# Side-chain changes in a nanobody modelled against a PIN family toxin

The target was a putative toxin-antitoxin system toxin component of the PIN family, from Cytophagaceae.

Target sequence: MATSLRSSTKVLFDTNVLLSAFIFKKTPAEVYQYCAERYTLYTSEWLLNELAEILKREKFKLPLSLQVAILQQVRIDAQLVNPTNNLPTDSRDPDDNNVLQVALFVKADFIITGDRDLLDLKQVIDTVMISPATFYERYIG

Starting nanobody, numbered sequentially along the chain: QVQLVESGGGLVQAGGSLRLSCAASGFTVSDKLNAWYRQAPGKEREWVAAIQNEDNTTKYADSVKGRFTISRDNAKNTVYLQMNSLKPEDTAVYYCYVRASGSYWGQGTQVTVSA

The two are predicted to dock like this:
């Protein structure tokens, strides 16, 4: 059925949605848990390193044990991939490119993101960019 | 200073052909995702074609497969969209897109296909 998602559905969460899922909870947490239980999640060392840097920020005041637990949980839930790629040599910020690059490498069906630059694309190739709220509305709620 | 400049649009009869060009400056296109999008009057912008950054694989929306060809010329730092067998429903503003450190868009070029 065109509207039902298969268990082989490939999902990638950007770093800020992961932060929201584990720190602020609410809809991003519901979407993350739903996808982790039903679909194939991917992440990369680049995305995990970015998440680790954000979790260290003093404004969150997270105990180290919680920072480690969050990163460990993502490693348990998701398949770790590292694209064998030629990073652009003249890129000013290769970390800003990494979520889309990872998604296209694994042929992801979805990038779950709040990034307006990605959401404005709506789709590239077979990959759909979608917010946690819209994913929840269409597939969960 | 990053810029994308589209050219090659215009008025053409149904069944005709056009070749769109997207010249990039300020970065190279050869190692990046390159795509074309289009927006018809009163409709949302839609993806048309792409070249993937790793293996140069080309991909197309179903509505244009077999009629459009995306390519790039690394020496000229330019991406092309060859549009053949044009139909009135192909009438739209066509936008070049490049994913580099962020998203970069051209200003668009009008393609009008008359019956």
């Amino acid at each position: 059925m065109a509207t039902s998602l298969r268990s082989s559905t490939k999902v990638l969460f950007d770093t800020n949605v992961l932060l929201s899922a584990f720190i602020f909870k609410k809809t991003p947490a519901e979407v993350y848990q739903y996808c982790a239980e039903r679909y194939t999640l991917y992440t990369s060392e680049w995305l995990l390193n970015e998440l680790a840097e954000i979790l260290k920020r003093e404004k969150f005041k997270l105990p180290l044990s919680l920072q480690v637990a969050i990163l460990q949980q993502v490693r348990i839930d998701a398949q770790l991939v590292n694209p064998t790629n030629n990073l652009p040599t003249d890129s000013r910020d290769p970390d800003d490119n990494n979520v889309l690059q990872v998604a296209l490498f694994v042929k992801a069906d979805f990038i779950i993101t709040g990034d307006r630059d990605l959401l404005d694309l709506k789709q590239v190739i077979d990959t759909v960019m979608i917010s946690p709220a819209t994913f929840y509305e269409r597939y969960i709620g | 200073q990053v810029q994308l400049v589209e050219s090659g649009g215009g008025l053409v009869q149904a069944g005709g052909s056009l070749r769109l060009s997207c010249a990039a400056s300020g970065f190279t296109v050869s190692d990046k995702l390159n795509a074309w999008y289009r927006q018809a009057p009163g409709k949302e912008r839609e993806w048309v074609a792409a070249i993937q950054n790793e293996d140069n694989t080309t991909k197309y929306a179903d509505s244009v497969k077999g009629r459009f060809t995306i390519s790039r010329d690394n020496a000229k730092n330019t991406v092309y969209l060859q549009m053949n067998s044009l139909k009135p429903e192909d009438t739209a503003v066509y936008y070049c897109y490049v994913r580099a450190s962020g998203s970069y868009w051209g200003q668009g070029t009008q393609v009008t296909v008359s019956a």

All structures and all effects on binding were computed rather than measured.

## CDR3 and CDR1

The R99Y variant was set against the starting design, which served as the first baseline, and its predicted binding was inferior. R99, in the binder's CDR3, had packed against target L100. The tyrosine kept that contact and also reached target N97, so lost packing did not account for the result. The change removed a flexible, positively charged side chain near several target aspartates, and a neutral, rigid ring probably suited those surroundings less well.

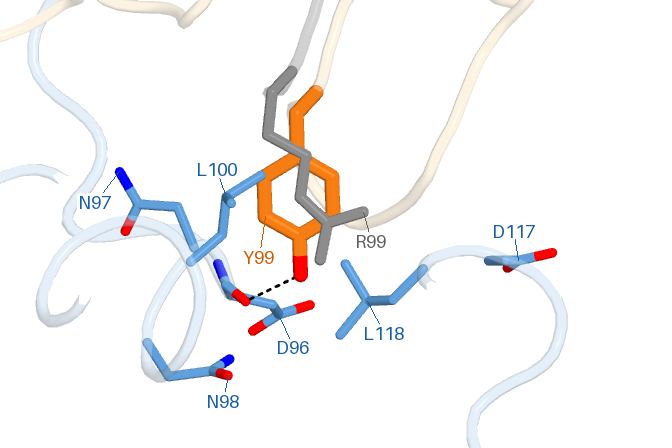
R99Y is shown near target D96, N97, N98, L100 and D117, with the old side chain in gray, the new one in orange and target residues in blue. Only one of the repeated predictions is pictured each time, with dashes for its possible hydrogen bonds; some don't hold up in repeat predictions, and the text doesn't count them.

With S101V, also in CDR3, recognition of the target was predicted to deteriorate sharply. The serine had only grazed target D93, yet the valine variant could not be placed on the target with confidence. A branched, nonpolar side chain may have been a poor fit beside an acidic loop, although so faint a contact did little to explain the size of the loss.

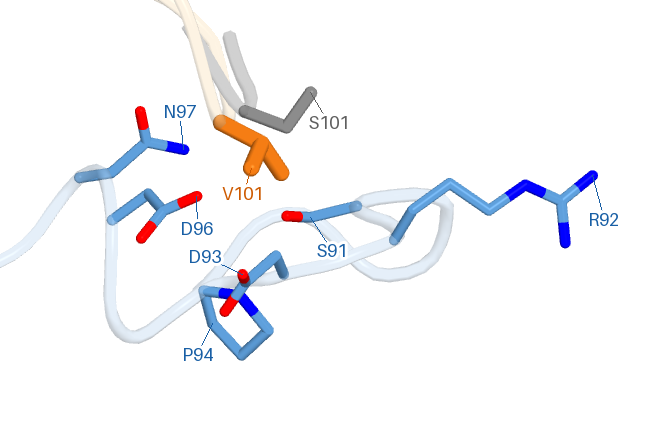
S101V is shown near target R92, D93, P94 and D96, with the variant laid onto the baseline pose.

Against the baseline, the K32A variant lost heavily on predicted affinity. K32, in the binder's CDR1, had made no consistent contact with the target, but shortening it to alanine left the complex without a reliable pose. The contacts offered no explanation. The lysine may have contributed through longer-range attraction to the target's aspartates, or by supporting the shape of its own loop.

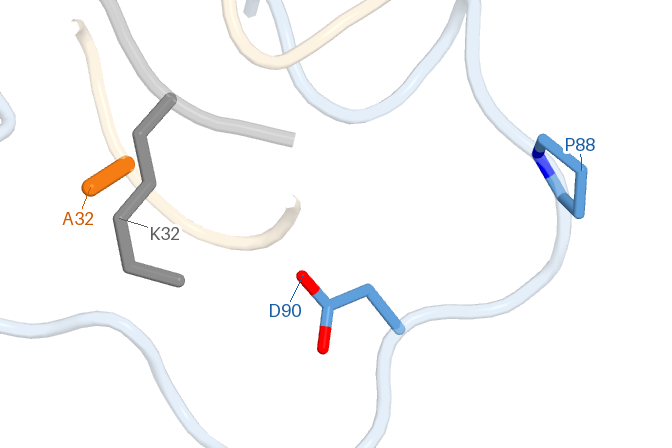
K32A is shown with target P88 and D90.

When the S101A variant was compared with the baseline, its modelled binding was far weaker. The light contact between the serine and target D93 again gave way to an uncertain placement of the binder. Alanine is essentially serine without its hydroxyl, so the extra bulk of valine could not be the whole story at this position. The two variants together suggested that the hydroxyl mattered, either to the polar target surface or to the conformation of CDR3.

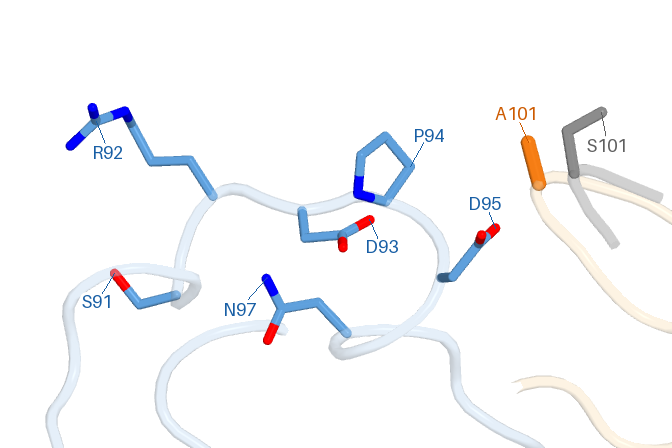
S101A is shown beside target S91, R92, D93, P94, D95 and N97.

With R99K, recognition was expected to continue essentially unaltered, and the baseline kept its arginine. Where the arginine had packed against target L100, the lysine only brushed target D96, N97 and L100. Looser contact thus carried no evident cost, whereas tyrosine had kept the packing and fared worse. This implied that a long, flexible, cationic side chain counted for more here than close contact with the leucine.

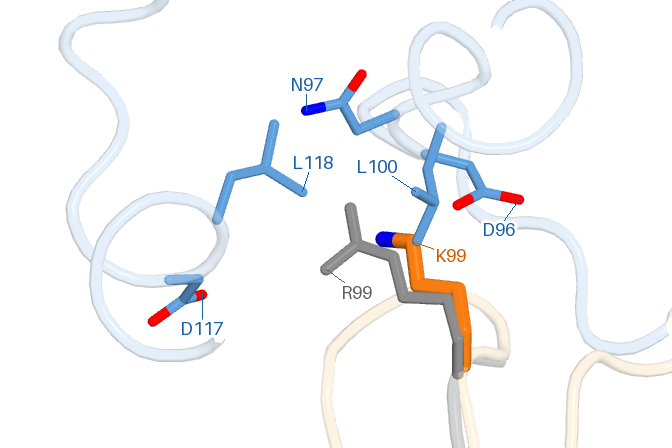
R99K is shown among target D96, N97, L100, D117 and L118.

The K32R variant lost to the baseline by a wide margin in predicted affinity. The lysine had no persistent partner on the target, and with arginine no dependable pose emerged. Because the charge was preserved, attraction to an acidic surface could not alone explain the preference for lysine over both alanine and arginine. The size or shape of the side chain may also have mattered, though the contacts did not show how.

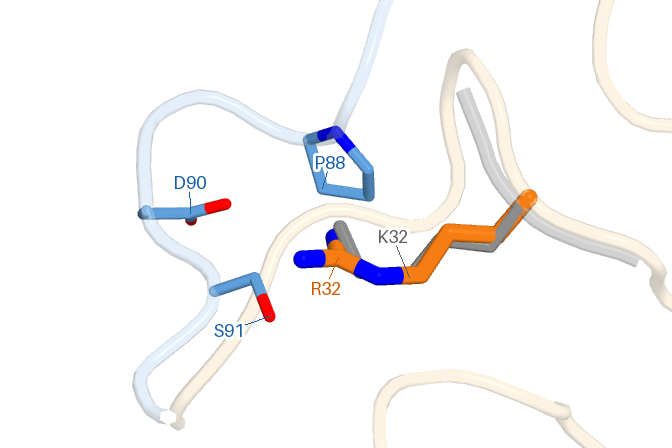
K32R is shown near target P88, D90 and S91, with the variant superimposed on the baseline pose.

## CDR2 at target I125

Set against the baseline, the K59L variant had greatly inferior computed binding. K59, in CDR2, had packed against target I125, as had binder W47, A50 and Q52. Leucine might seem a natural partner for isoleucine, but the variant gave no trustworthy model of the complex. Lysine can lay its methylene groups against a nonpolar neighbor while its charged tip stays in water, and the shorter, branched leucine may have been unable to reproduce that arrangement.

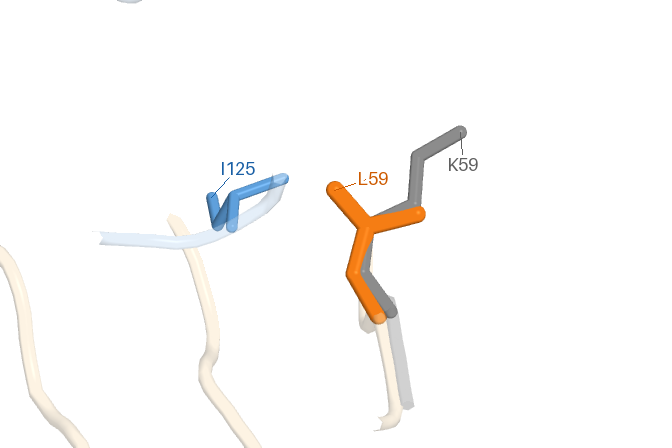
K59L is shown next to target I125.

## CDR3 positions 101 and 103

With S103H, recognition of the target was predicted to improve, and this variant became the baseline. The binder's serine had packed only against target D117, whereas the histidine lay against both D117 and L118. Binder R99 also gained contact with target N98. An imidazole ring is polar enough to sit beside a carboxylate and broad enough to cover part of a leucine, which plausibly suited this mixed patch of helix.

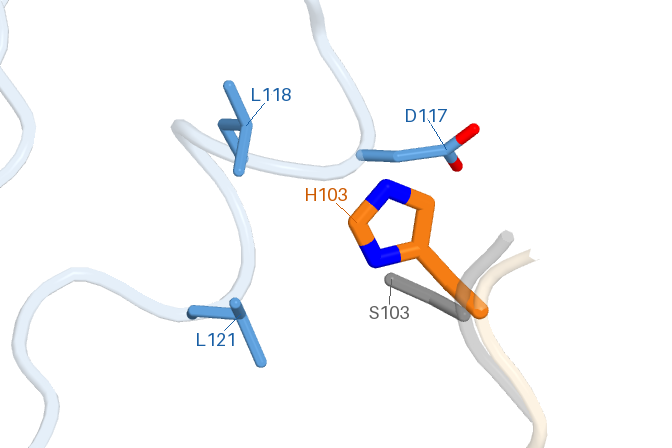
S103H is shown against target D117, L118 and L121.

Against the new baseline, the S101G variant lost on predicted affinity. In this background the serine lightly touched target D90, and the glycine instead made a marginal contact with target D96. Glycine, like alanine and valine, lacks a hydroxyl, so the result was consistent with a role for that group. Added backbone flexibility may have contributed as well, but neither contact was firm enough to settle the cause.

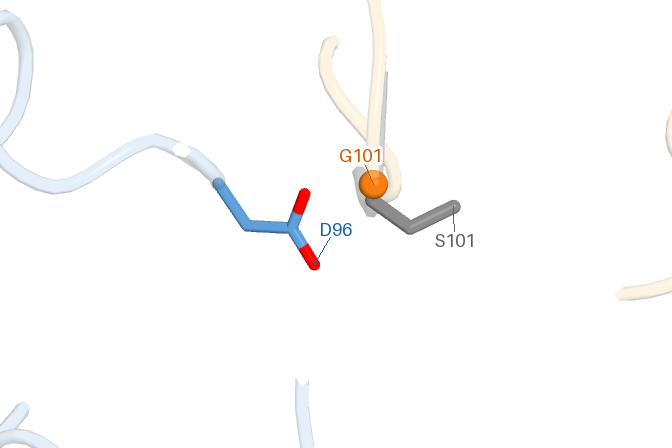
S101G is shown with target D96.

The H103T variant was compared with the baseline, and its predicted binding was much poorer. The histidine's packing against target D117 and L118 was replaced by a complex too uncertain to interpret. Threonine, like the original serine, is short and probably could not span both residues. Its branching close to the backbone may also have disturbed the loop, since serine had at least supported a bound pose. H103 was retained.

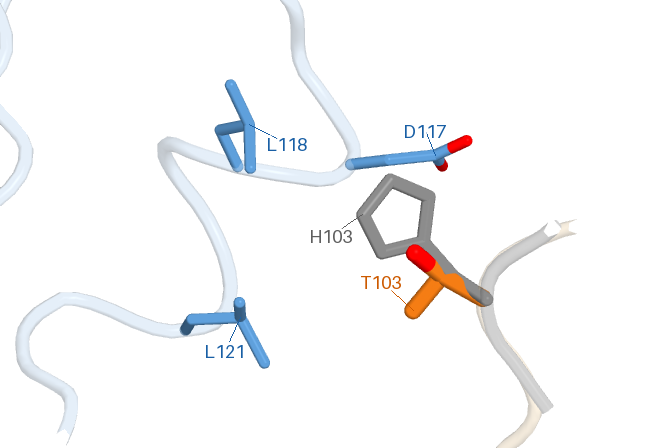
H103T is shown facing target D117, L118 and L121.

## CDR2 and CDR3 around the target helix bearing L100 and F105

With E54Q in CDR2, recognition was expected to improve, and the change was carried forward alongside S103H. The glutamate had packed against target F105. Glutamine preserved that contact and added a hydrogen bond to the backbone of target Q101. The two side chains are nearly the same size, but the amide can donate a hydrogen bond and carries no charge. The gain could therefore have come from the new bond, from removing a carboxylate beside an aromatic ring, or from both.

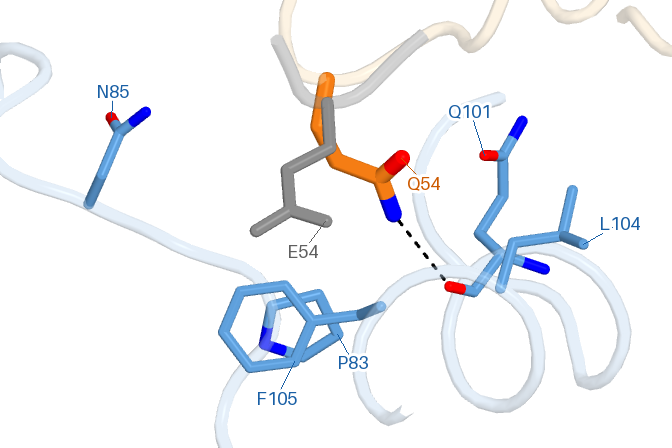
E54Q is shown near target P83, N85, Q101, L104 and F105.

Against this S103H/E54Q baseline, the R99W variant lost substantially on modelled affinity. The arginine had packed against target N98 and L100, and the tryptophan kept only N98. The effects spread along the interface: binder K32 lost a salt bridge that it made with target D93 in this baseline, binder L33 lost contact with target V124, and binder S101 lost a backbone hydrogen bond to target D95. The bulky indole appeared to unsettle the neighboring loops. As with tyrosine, an aromatic ring was a poor substitute for a flexible cation.

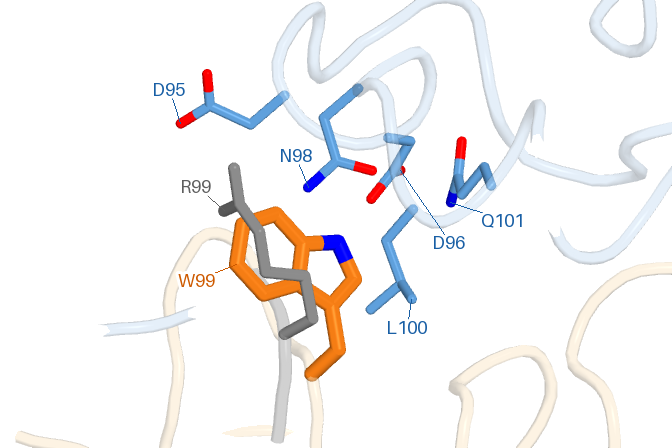
R99W is shown among target D95, D96, N98, L100 and Q101.

When the Q54Y variant was set against the baseline, their predicted binding was practically indistinguishable, and Q54 was kept. Tyrosine gave up the hydrogen bond to the backbone of target Q101 but packed against target L104 as well as F105. The broader nonpolar contact may have compensated for the lost bond. Alternatively, the main benefit at this position was the absence of a negative charge, a property that glutamine and tyrosine shared.

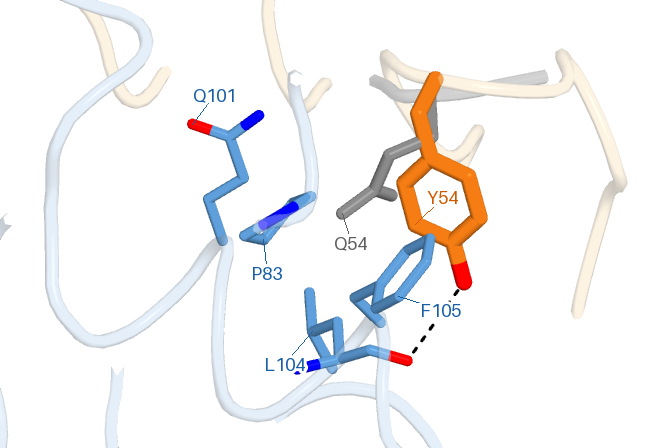
Q54Y is shown beside target P83, Q101, L104 and F105.

With A100Y in CDR3, recognition was predicted to deteriorate. The binder's alanine had been in slight contact with target D95, and the much larger tyrosine merely skimmed target D93 and N97. The backbone hydrogen bond from binder S101 to target D95 disappeared. The ring thus found no firm packing and seemed to displace the adjacent main chain from its partner.

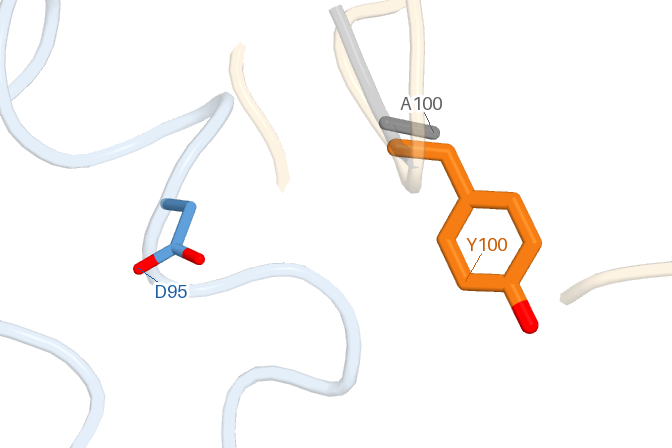
A100Y is shown with target D95.

## Nonpolar contacts and the neighboring CDR3 backbone

The Y97M variant fell far behind the baseline on predicted affinity. Both tyrosine and methionine at this CDR3 position packed against target L121, but the binder shifted its pose. Binder H103 gained a hydrogen bond to the backbone of target D117 and contact with L121. Meanwhile, binder K32 lost its salt bridge with target D93, and binder Q54 lost both its bond to target Q101 and its packing on F105. The rigid ring probably helped set an orientation in which all three CDRs could engage, which a flexible methionine did not maintain.

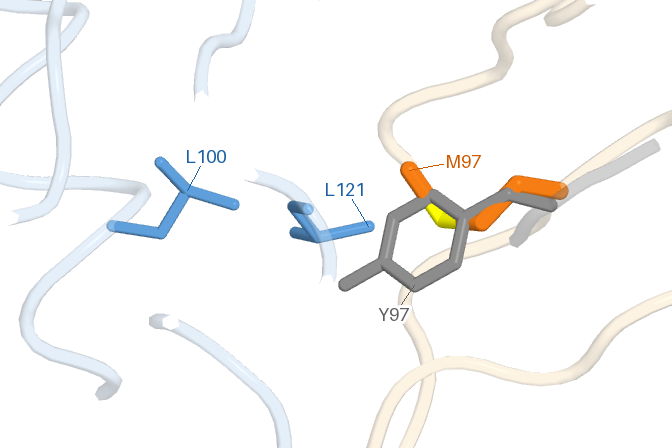
Y97M is shown with target L100 and L121.

Compared with the baseline, the A100P variant had markedly inferior predicted binding. The alanine had hardly touched target D95, yet proline left the binder without a well-defined position. Proline restricts the backbone and lacks an amide hydrogen, so it may have distorted CDR3 just where binder S101 bonded to target D95. Together with the tyrosine result, this pointed to a need for a small residue that left the loop undisturbed.

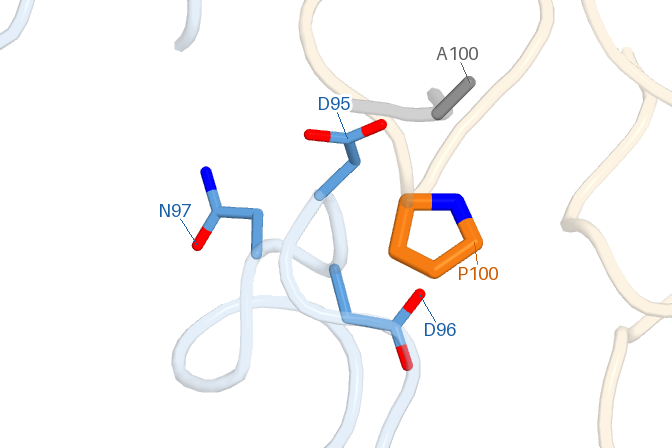
A100P is shown near target D95, D96 and N97.

With L33D in CDR1, recognition was expected to deteriorate severely. The binder's leucine had packed against target L100, L104 and V124, and the aspartate variant produced no credible pose. The change removed hydrophobic contact and would have placed a carboxylate against side chains unable to satisfy it, a likely reason for the loss.

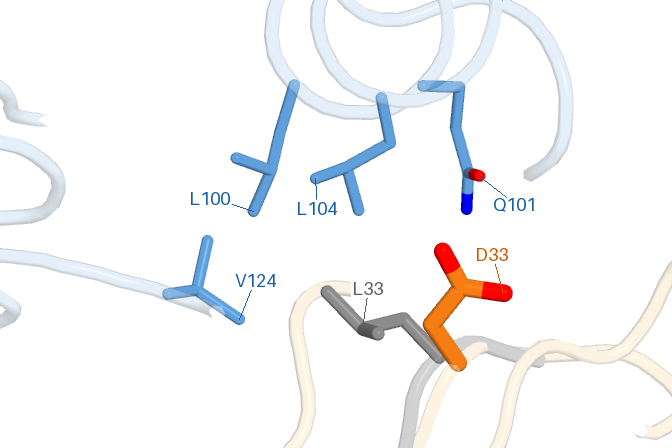
L33D is shown against target L100, Q101, L104 and V124, with the variant overlaid on the baseline pose.

## What the target asked of a binder

The best design overall was S103H/E54Q. Its predicted binding was far better than that of the starting nanobody, although the modelled interface was only moderately confident.

Final sequence: QVQLVESGGGLVQAGGSLRLSCAASGFTVSDKLNAWYRQAPGKEREWVAAIQNQDNTTKYADSVKGRFTISRDNAKNTVYLQMNSLKPEDTAVYYCYVRASGHYWGQGTQVTVSA

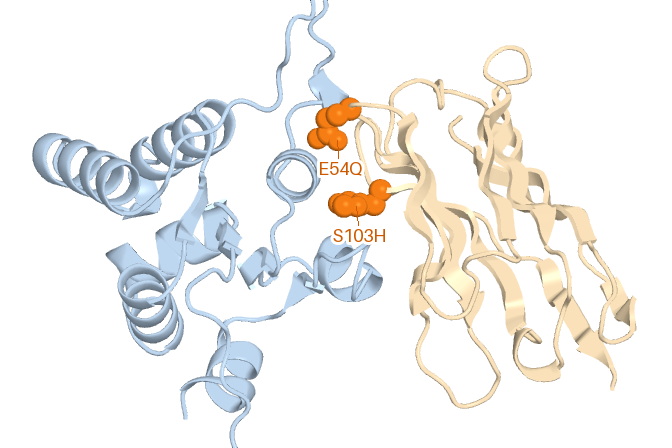
The whole final complex is shown with the target in pale blue, the binder in pale orange and the side chains that differ from the start as orange spheres.

The predictions favored a binder that covered the target's nonpolar surface, with a hydrophobic residue such as L33 against target L100, L104 and V124, and an aromatic Y97 against target L121. Binder Y37 and W105 also met target L121, W47 lay on V124 and I125, Y37 bonded to the backbone of Q123, and E44 formed a salt bridge with K122. These framework positions were not varied. Histidine was preferred at binder position 103, across target D117 and L118, and a neutral glutamine or tyrosine at position 54, beside target F105.

Near the acidic stretch from target D93 to D96, the models favored lysine at binder position 32, a small alanine at 100, serine at 101 and either arginine or lysine at 99. Lysine was also preferred to leucine at binder position 59, against target I125. They disfavored aromatic rings at binder positions 99 and 100, proline at 100, threonine at 103, methionine at 97 and an acidic side chain at 33 or 54. They also argued against treating K32 and S101 as free positions, since every replacement tested weakened predicted binding despite their faint or absent contacts in the starting design.